The surface this binder covers is a patch of β-strands and an adjoining loop on a phage tail terminator family protein from Eubacteriales, where exposed aromatic and aliphatic side chains lie among arginines. The binder is a helical miniprotein of 67 residues. All structures here are computed, and every effect on binding is inferred from those models, not measured.

Target sequence, possibly a single domain of the protein: MNITQKIADAIRTVYPAESCGLYTEEPETGFAKPCFVIAPIKGGAQPYPGERLLLEEQFAVRYYPSEMGPYAECGQAAQTLFGLLGALPGVRATAMSWEVTEGTLHLTAVFSHFVRTAREVEPMDTLNQTQGVKA

Starting binder: GPEDFSSDDPDLVAMVRHVRAKERENPEAARDLALLVVDPFAEETGLSLEEVARHFLEAYERVKREE

Predicted complex (target, then binder):
Amino acid sequence: MNITQKIADAIRTVYPAESCGLYTEEPETGFAKPCFVIAPIKGGAQPYPGERLLLEEQFAVRYYPSEMGPYAECGQAAQTLFGLLGALPGVRATAMSWEVTEGTLHLTAVFSHFVRTAREVEPMDTLNQTQGVKA
Amino acid sequence: GPEDFSSDDPDLVAMVRHVRAKERENPEAARDLALLVVDPFAEETGLSLEEVARHFLEAYERVKREE
């Protein structure tokens, strides 16, 4: 499961690459604005029956608007992200919040999904007998 | 296999029991968990979310009666 890629793909359904940057790392020379920055913040797992884990992962999505009307752009981006991130395939958004500081949108979202943990443990001694002295 | 999936599925019943236990601690969290639980079964079986939810509810009611 690659939630970063799911977020990036969802953003691209609305914000084409020709007019909006998208980054997963901070660029050395600054962002080409407007742009989004996606970063994982925190993760956790809880065990469940049937050899499953419930994974919970928190992401930050920042939007750096153009210099023309930054608060309006941030407001529109927040509404767009709520819709997009609430509909990511294969995961459920369980918490989302946003704020605007210094003309930049900061959104956090928590995603949850189940994964299988372990398959049957192969016994270490059931591979070939390679010690050699038998028969 | 997928064609054998029903409300008697032992993995489903185990998850239902877990949701029932969570419900005794925190009913709102249990409702959220129930919504999450159906997703892996739908993915693994190829059944719709509606069909899986029906099996979940049948197992849920059966487990509740046994308590």
């Amino acid at each position: 499961m690659n939630i970063t890629q799911k977020i990036a793909d969802a953003i691209r359904t609305v914000y084409p690459a020709e007019s909006c940057g998208l980054y997963t790392e901070e660029p050395e020379t600054g962002f080409a604005k407007p742009c989004f920055v996606i970063a994982p913040i925190k993760g956790g797992a809880q065990p469940y029956p049937g050899e499953r884990l419930l994974l919970e992962e928190q992401f930050a999505v920042r939007y750096y608007p153009s210099e023309m009307g930054p608060y309006a752009e941030c407001g529109q981006a927040a509404q767009t992200l709520f819709g997009l991130l609430g509909a990511l395939p294969g995961v459920r958004a369980t918490a989302m919040s946003w704020e605007v500081t210094e003309g930049t949108l900061h959104l956090t979202a928590v995603f949850s999904h189940f994964v299988r943990t372990a398959r049957e443990v192969e016994p270490m001694d059931t591979l070939n007998q390679t010690q050699g002295v038998k028969a | 296999g997928p064609e054998d999936f029903s409300s008697d599925d032992p993995d489903l019943v185990a998850m239902v029991r877990h949701v029932r236990a969570k419900e005794r601690e925190n009913p709102e969290a249990a409702r959220d968990l129930a919504l999450l639980v159906v997703d892996p079964f739908a993915e693994e079986t190829g059944l719709s979310l509606e069909e899986v939810a029906r099996h979940f509810l049948e197992a849920y009611e059966r487990v509740k009666r046994e308590e």

The target presents Y48, R52, L54, R92, T94, S112, F114 and R116 on strands, with P49 and G50 in the loop. The binder's first helix lies by Y48 and P49, and its second crosses F114 and reaches the arginines. Each step mutates the incumbent, the best design so far, and is compared with it.

The first step is H18->I/R24->K/L36->P. Binder H18 rests against target Y48 and P49, R24 has no steady partner, and L36 lies on target L54, R92 and S112. The variant looks, in prediction, like a far worse binder than the incumbent. No reliable bound arrangement emerges. Proline lacks a backbone NH and could distort the second helix where it meets the target, though the three mutations cannot be separated here.

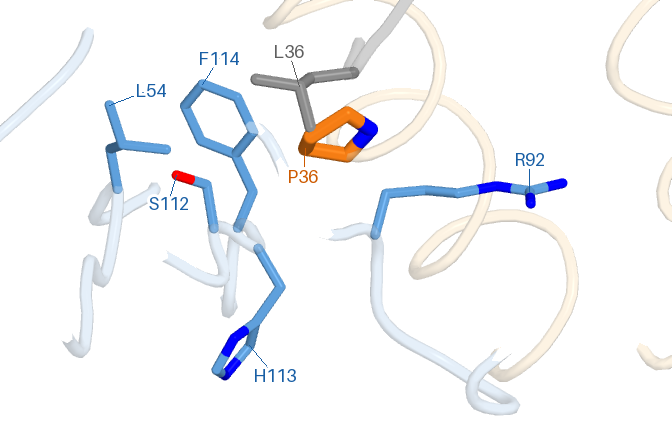
L36->P near target L54, R92, S112 and F114, with the old side chain in gray, the new one in orange and target residues in blue. Dashes in these pictures mark polar contacts in a single prediction; a bond that most other predictions lack is treated as absent in the text.

Step two is D11->F, in the first helix, where the aspartate only grazes target G50, R52 and R116. Predicted engagement of the target falls sharply, and the binder has no dependable placement. Even a peripheral carboxylate may matter beside arginines, and a bulky neutral ring cannot supply its charge.

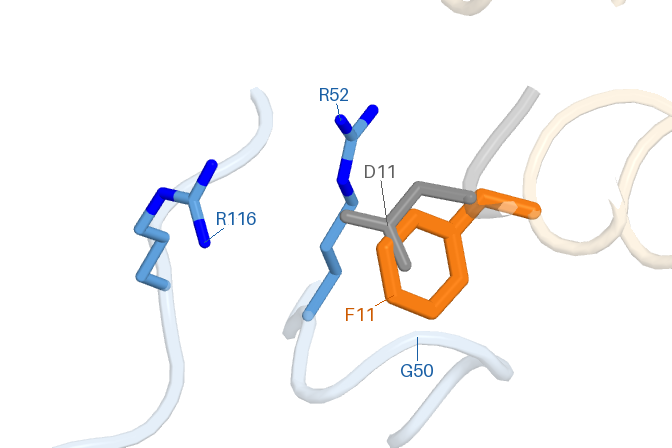
D11->F beside target G50, R52 and R116.

E44->Y replaces a glutamate in the second helix that forms salt bridges with target R52 and R116. Introduced into this binder, it is predicted to impair binding severely. The model no longer settles on a complex. Tyrosine can hydrogen bond or stack with arginine, but that probably falls well short of replacing the ion pairs.

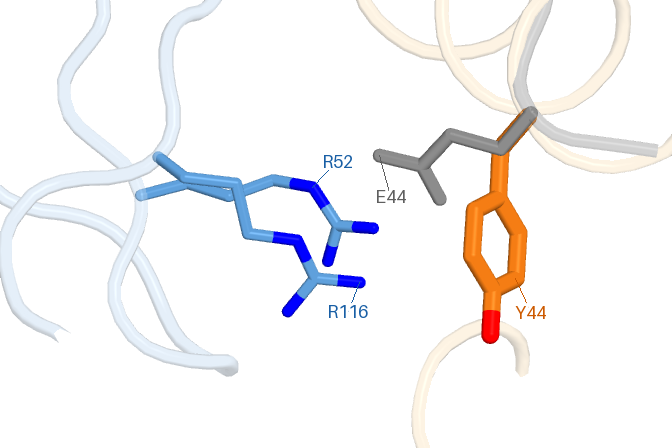
E44->Y with target R52 and R116, the variant overlaid on the earlier design's pose.

L36->E puts an acid in place of the leucine lying on target L54, R92 and S112. This variant looks like a much weaker binder in the models, and its position on the target is uncertain. Although R92 is close, the site is partly nonpolar, and stripping water from a carboxylate there likely costs more than any ion pair returns.

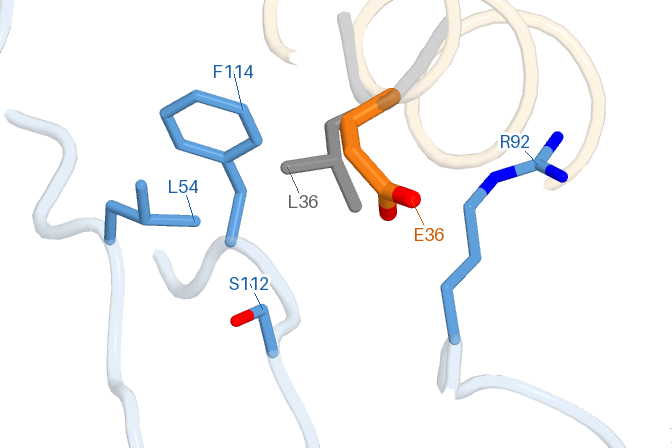
L36->E overlaid on the earlier design's pose, with target L54, R92, S112 and F114.

A14->I enlarges a small first-helix residue that touches target P49. Modelled engagement wanes, plainly but less steeply than in the preceding steps. The docking is too uncertain to assign new contacts. A β-branched side chain may be too large where the helix comes close to the loop.

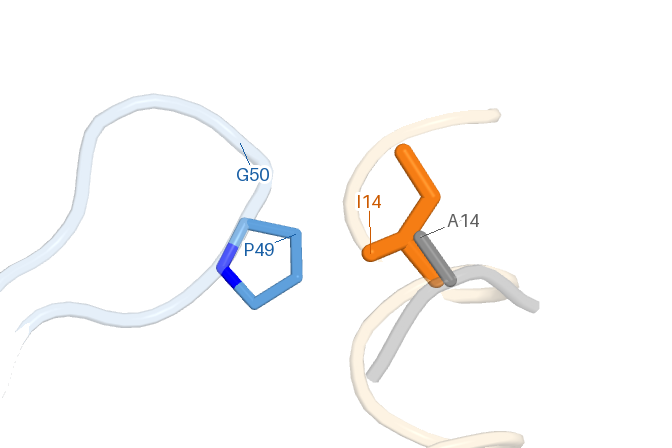
A14->I next to target P49 and G50.

Step six, D39->V, changes the second-helix aspartate that pairs with target R92. The mutation is expected to damage binding heavily, and no trustworthy complex results. Valine has no charge to offer the arginine, so the lost salt bridge is the likely cause.

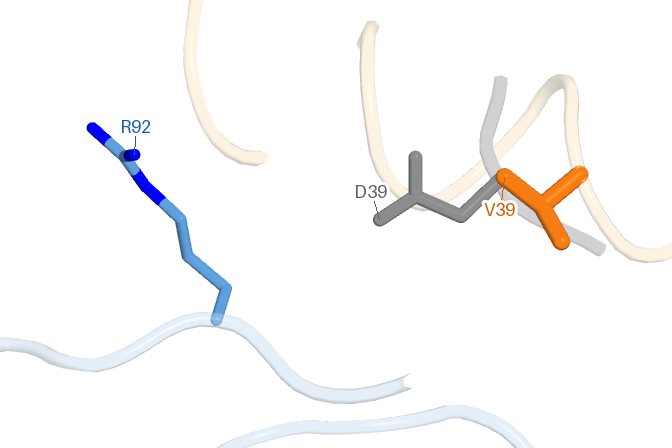
D39->V and target R92.

M15->D alters the methionine that reaches from the first helix to target Y48, P49 and F114. The variant looks like a far poorer binder by computation, with no well-defined binding mode. A short, charged side chain presumably cannot fill the space among these rings as a long, flexible, nonpolar one does.

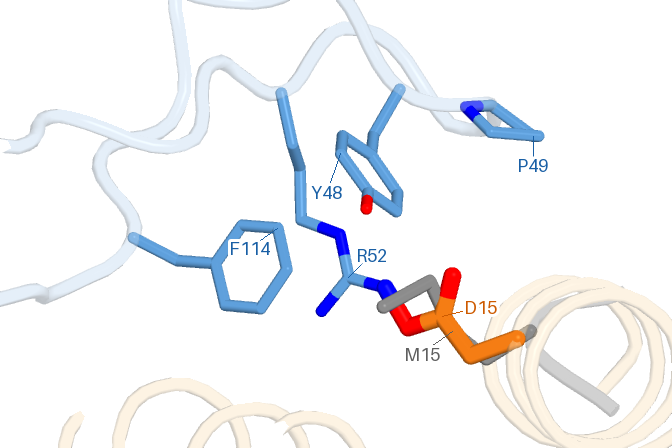
M15->D among target Y48, P49, R52 and F114.

L36->I swaps the leucine on target L54, R92 and S112 for its isomer. Predicted engagement intensifies. I36 keeps contact with R92 and now meets F114 in place of L54 and S112. Elsewhere, binder D11 gains a salt bridge with target R52, and binder P40 comes against that same arginine. Unlike proline or glutamate, isoleucine preserves both the helical backbone and the nonpolar character, and its branching may seat the helix better by F114. This variant becomes the incumbent.

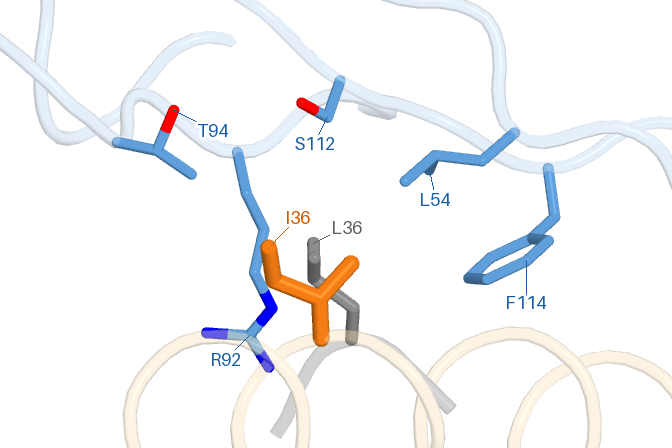
L36->I with target L54, R92, T94, S112 and F114.

Step nine is M15->I/H18->I/F41->Y. In the incumbent, M15 touches target Y48 and F114, H18 touches Y48 and P49, and F41 lies against R52. Together the mutations are predicted to impair binding greatly, leaving no credible placement. Isoleucine, like aspartate, may lack the reach of methionine at position 15, or the added hydroxyl at 41 may fit poorly. The step does not distinguish among its mutations.

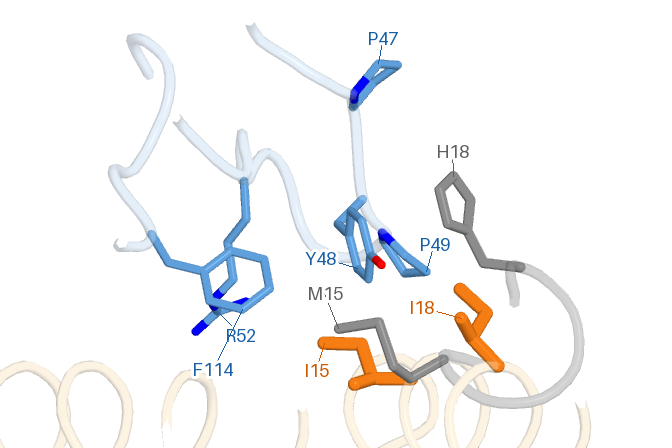
M15->I and H18->I near target Y48, P49, R52 and F114.

D39->G/E44->I/L49->V comes next. Binder D39 both leans on and ion-pairs with target R92, E44 bridges R52 and R116, and L49, in the third helix, only brushes R92. The variant looks like a far worse binder in prediction, and its complex is unresolved. Removing both carboxylates is a plausible cause, consistent with the earlier single mutations at 39 and 44. The effect of L49->V remains unknown.

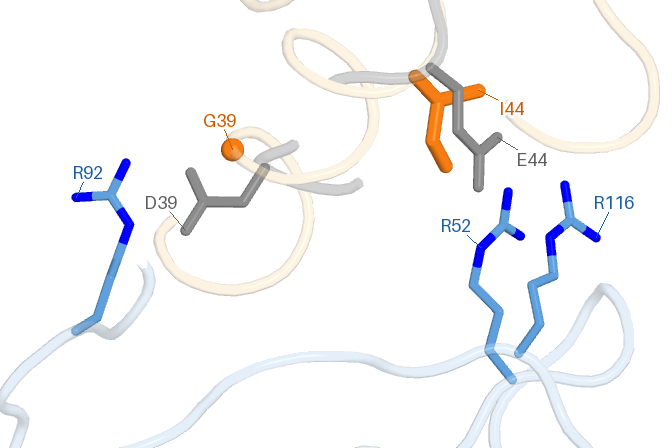
E44->I and D39->G with target R52, R92 and R116, the variant superimposed on the earlier design's pose.

D11->N turns an acid into its amide, at a position that now forms salt bridges with target R52 and R116. Computed engagement drops steeply, and the binder cannot be placed with confidence. Asparagine is almost the same size as aspartate, so this result, taken with D11->F, points to the negative charge as the feature that matters.

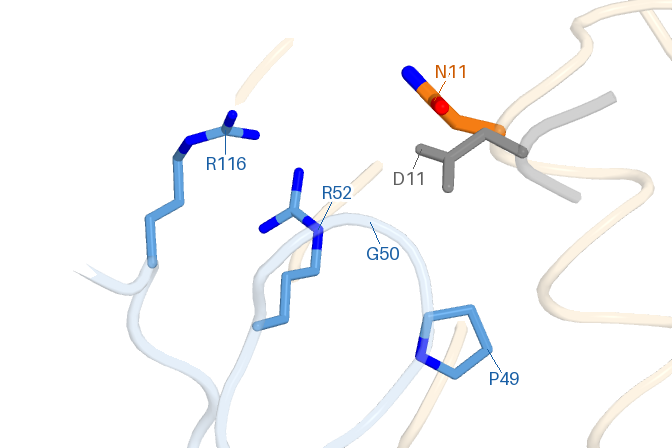
D11->N near target P49, G50, R52 and R116.

Step twelve is H18->I/A29->G/P40->E. H18 sits on target Y48 and P49, A29 has no lasting target contact, and P40 touches R52 and F114. Introduced together, these mutations are predicted to improve binding. I18 keeps the histidine's partners and G29 stays off the target, while E40 retains the proline's contacts and adds a salt bridge to R52. Binder A14 and M15 regain target P49, and binder L35 trades a backbone hydrogen bond to R92 for packing against it. D11 loses its bridge to R116, and D39 keeps only its ion pair with R92.

Glutamate at 40 plausibly helps by pairing with the arginine and removing a proline from the helix, but no variant isolates it. H18->I also appeared in two losing combinations, so it is at least tolerable in this setting. All three mutations pass into the new incumbent.

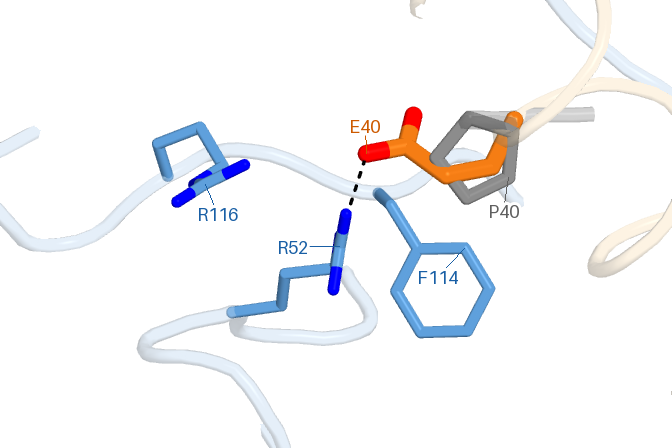
P40->E with target R52, F114 and R116.

P2->A changes a loop residue near the binder's N-terminus that has no consistent contact with the target. The variant looks like neither a better nor a worse binder in the models. The alanine also stays clear of the target, which probably explains the indifference. The incumbent keeps P2.

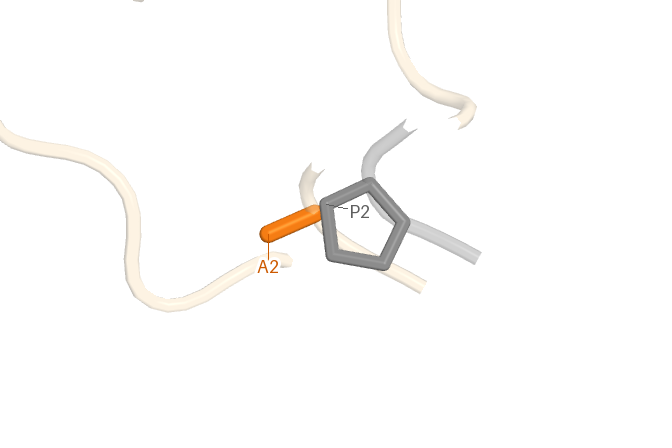
P2->A, with no target residue near enough to be drawn.

E28->K reverses a charge early in the second helix, where the glutamate has no steady partner on the target. Modelled engagement strengthens. K28 forms a hydrogen bond to the backbone of target T94. Lysine can donate to a backbone carbonyl as glutamate cannot, which may secure this end of the interface even on an arginine-rich surface. The mutation joins the incumbent.

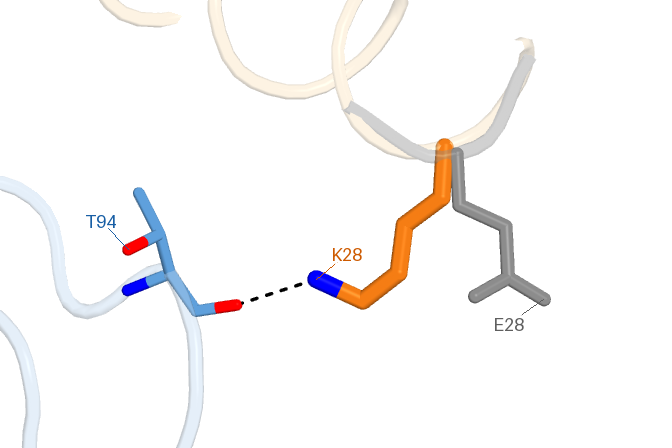
E28->K and target T94.

I18->M lengthens the side chain resting on target Y48 and P49. In this binder, it is predicted to weaken binding. M18 touches the same residues, so the contacts do not explain the loss. A more compact, less mobile side chain may simply suit this spot better. I18 stays.

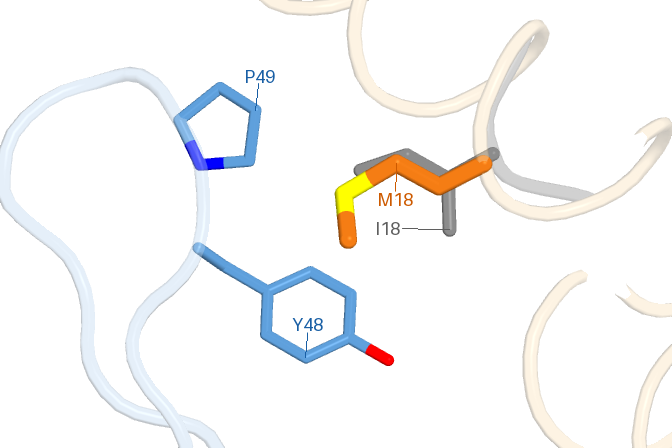
I18->M beside target Y48 and P49.

D32->N neutralizes a second-helix aspartate that lies against target T94. The variant looks like a far worse binder than the incumbent in prediction. N32 still touches T94 and gains a hydrogen bond to its backbone, but binder K28 loses its own. The aspartate, one helical turn from K28, may hold the lysine in position or contribute useful charge. The exchange of hydrogen bonds alone does not account for so large a drop.

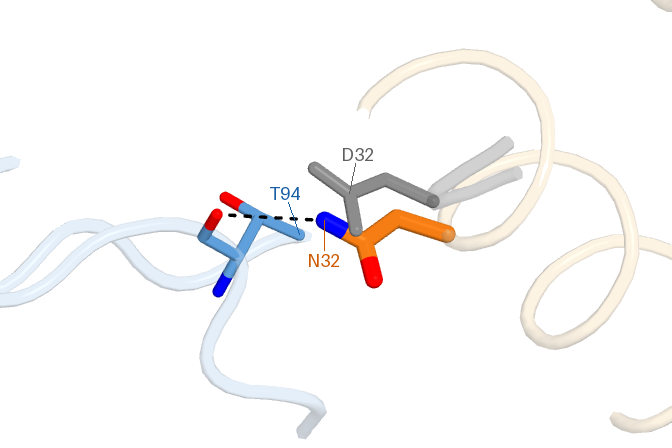
D32->N and target T94.

The best design overall is the incumbent from step fourteen, carrying H18->I/E28->K/A29->G/L36->I/P40->E. It is predicted to bind far better than the starting design, with a confidently modelled interface.

Final binder: GPEDFSSDDPDLVAMVRIVRAKERENPKGARDLALIVVDEFAEETGLSLEEVARHFLEAYERVKREE

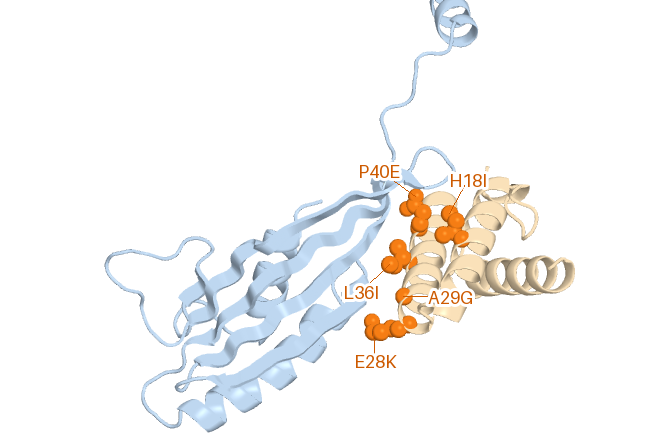
The whole final complex, with the target in pale blue, the binder in pale orange and side chains that differ from the start as orange spheres.

The predictions favor a binder that covers target Y48, P49 and F114 with well-fitted nonpolar side chains. That means a small residue at binder position 14, methionine at 15, isoleucine over methionine at 18, and isoleucine over leucine at 36, where the final model shows contact with R92, S112 and F114. Binder L33, L35, V37 and F41 complete the packing, though none is tested alone.

Around that center, the models favor acids facing the arginines: binder D11, E40 and E44 toward target R52, E44 also toward R116, and D39 toward R92. The evidence is firmest for 11, 39 and 44, since E40 arrives with other mutations. At target T94, they favor a lysine at binder position 28 reaching the backbone, with aspartate kept at 32.

The changes to avoid, on these predictions, are neutralizing D11, D32, D39 or E44, even with an amide of similar size at 11 or 32, placing an acid at 15 or 36, adding bulk at 14, and probably putting proline at 36.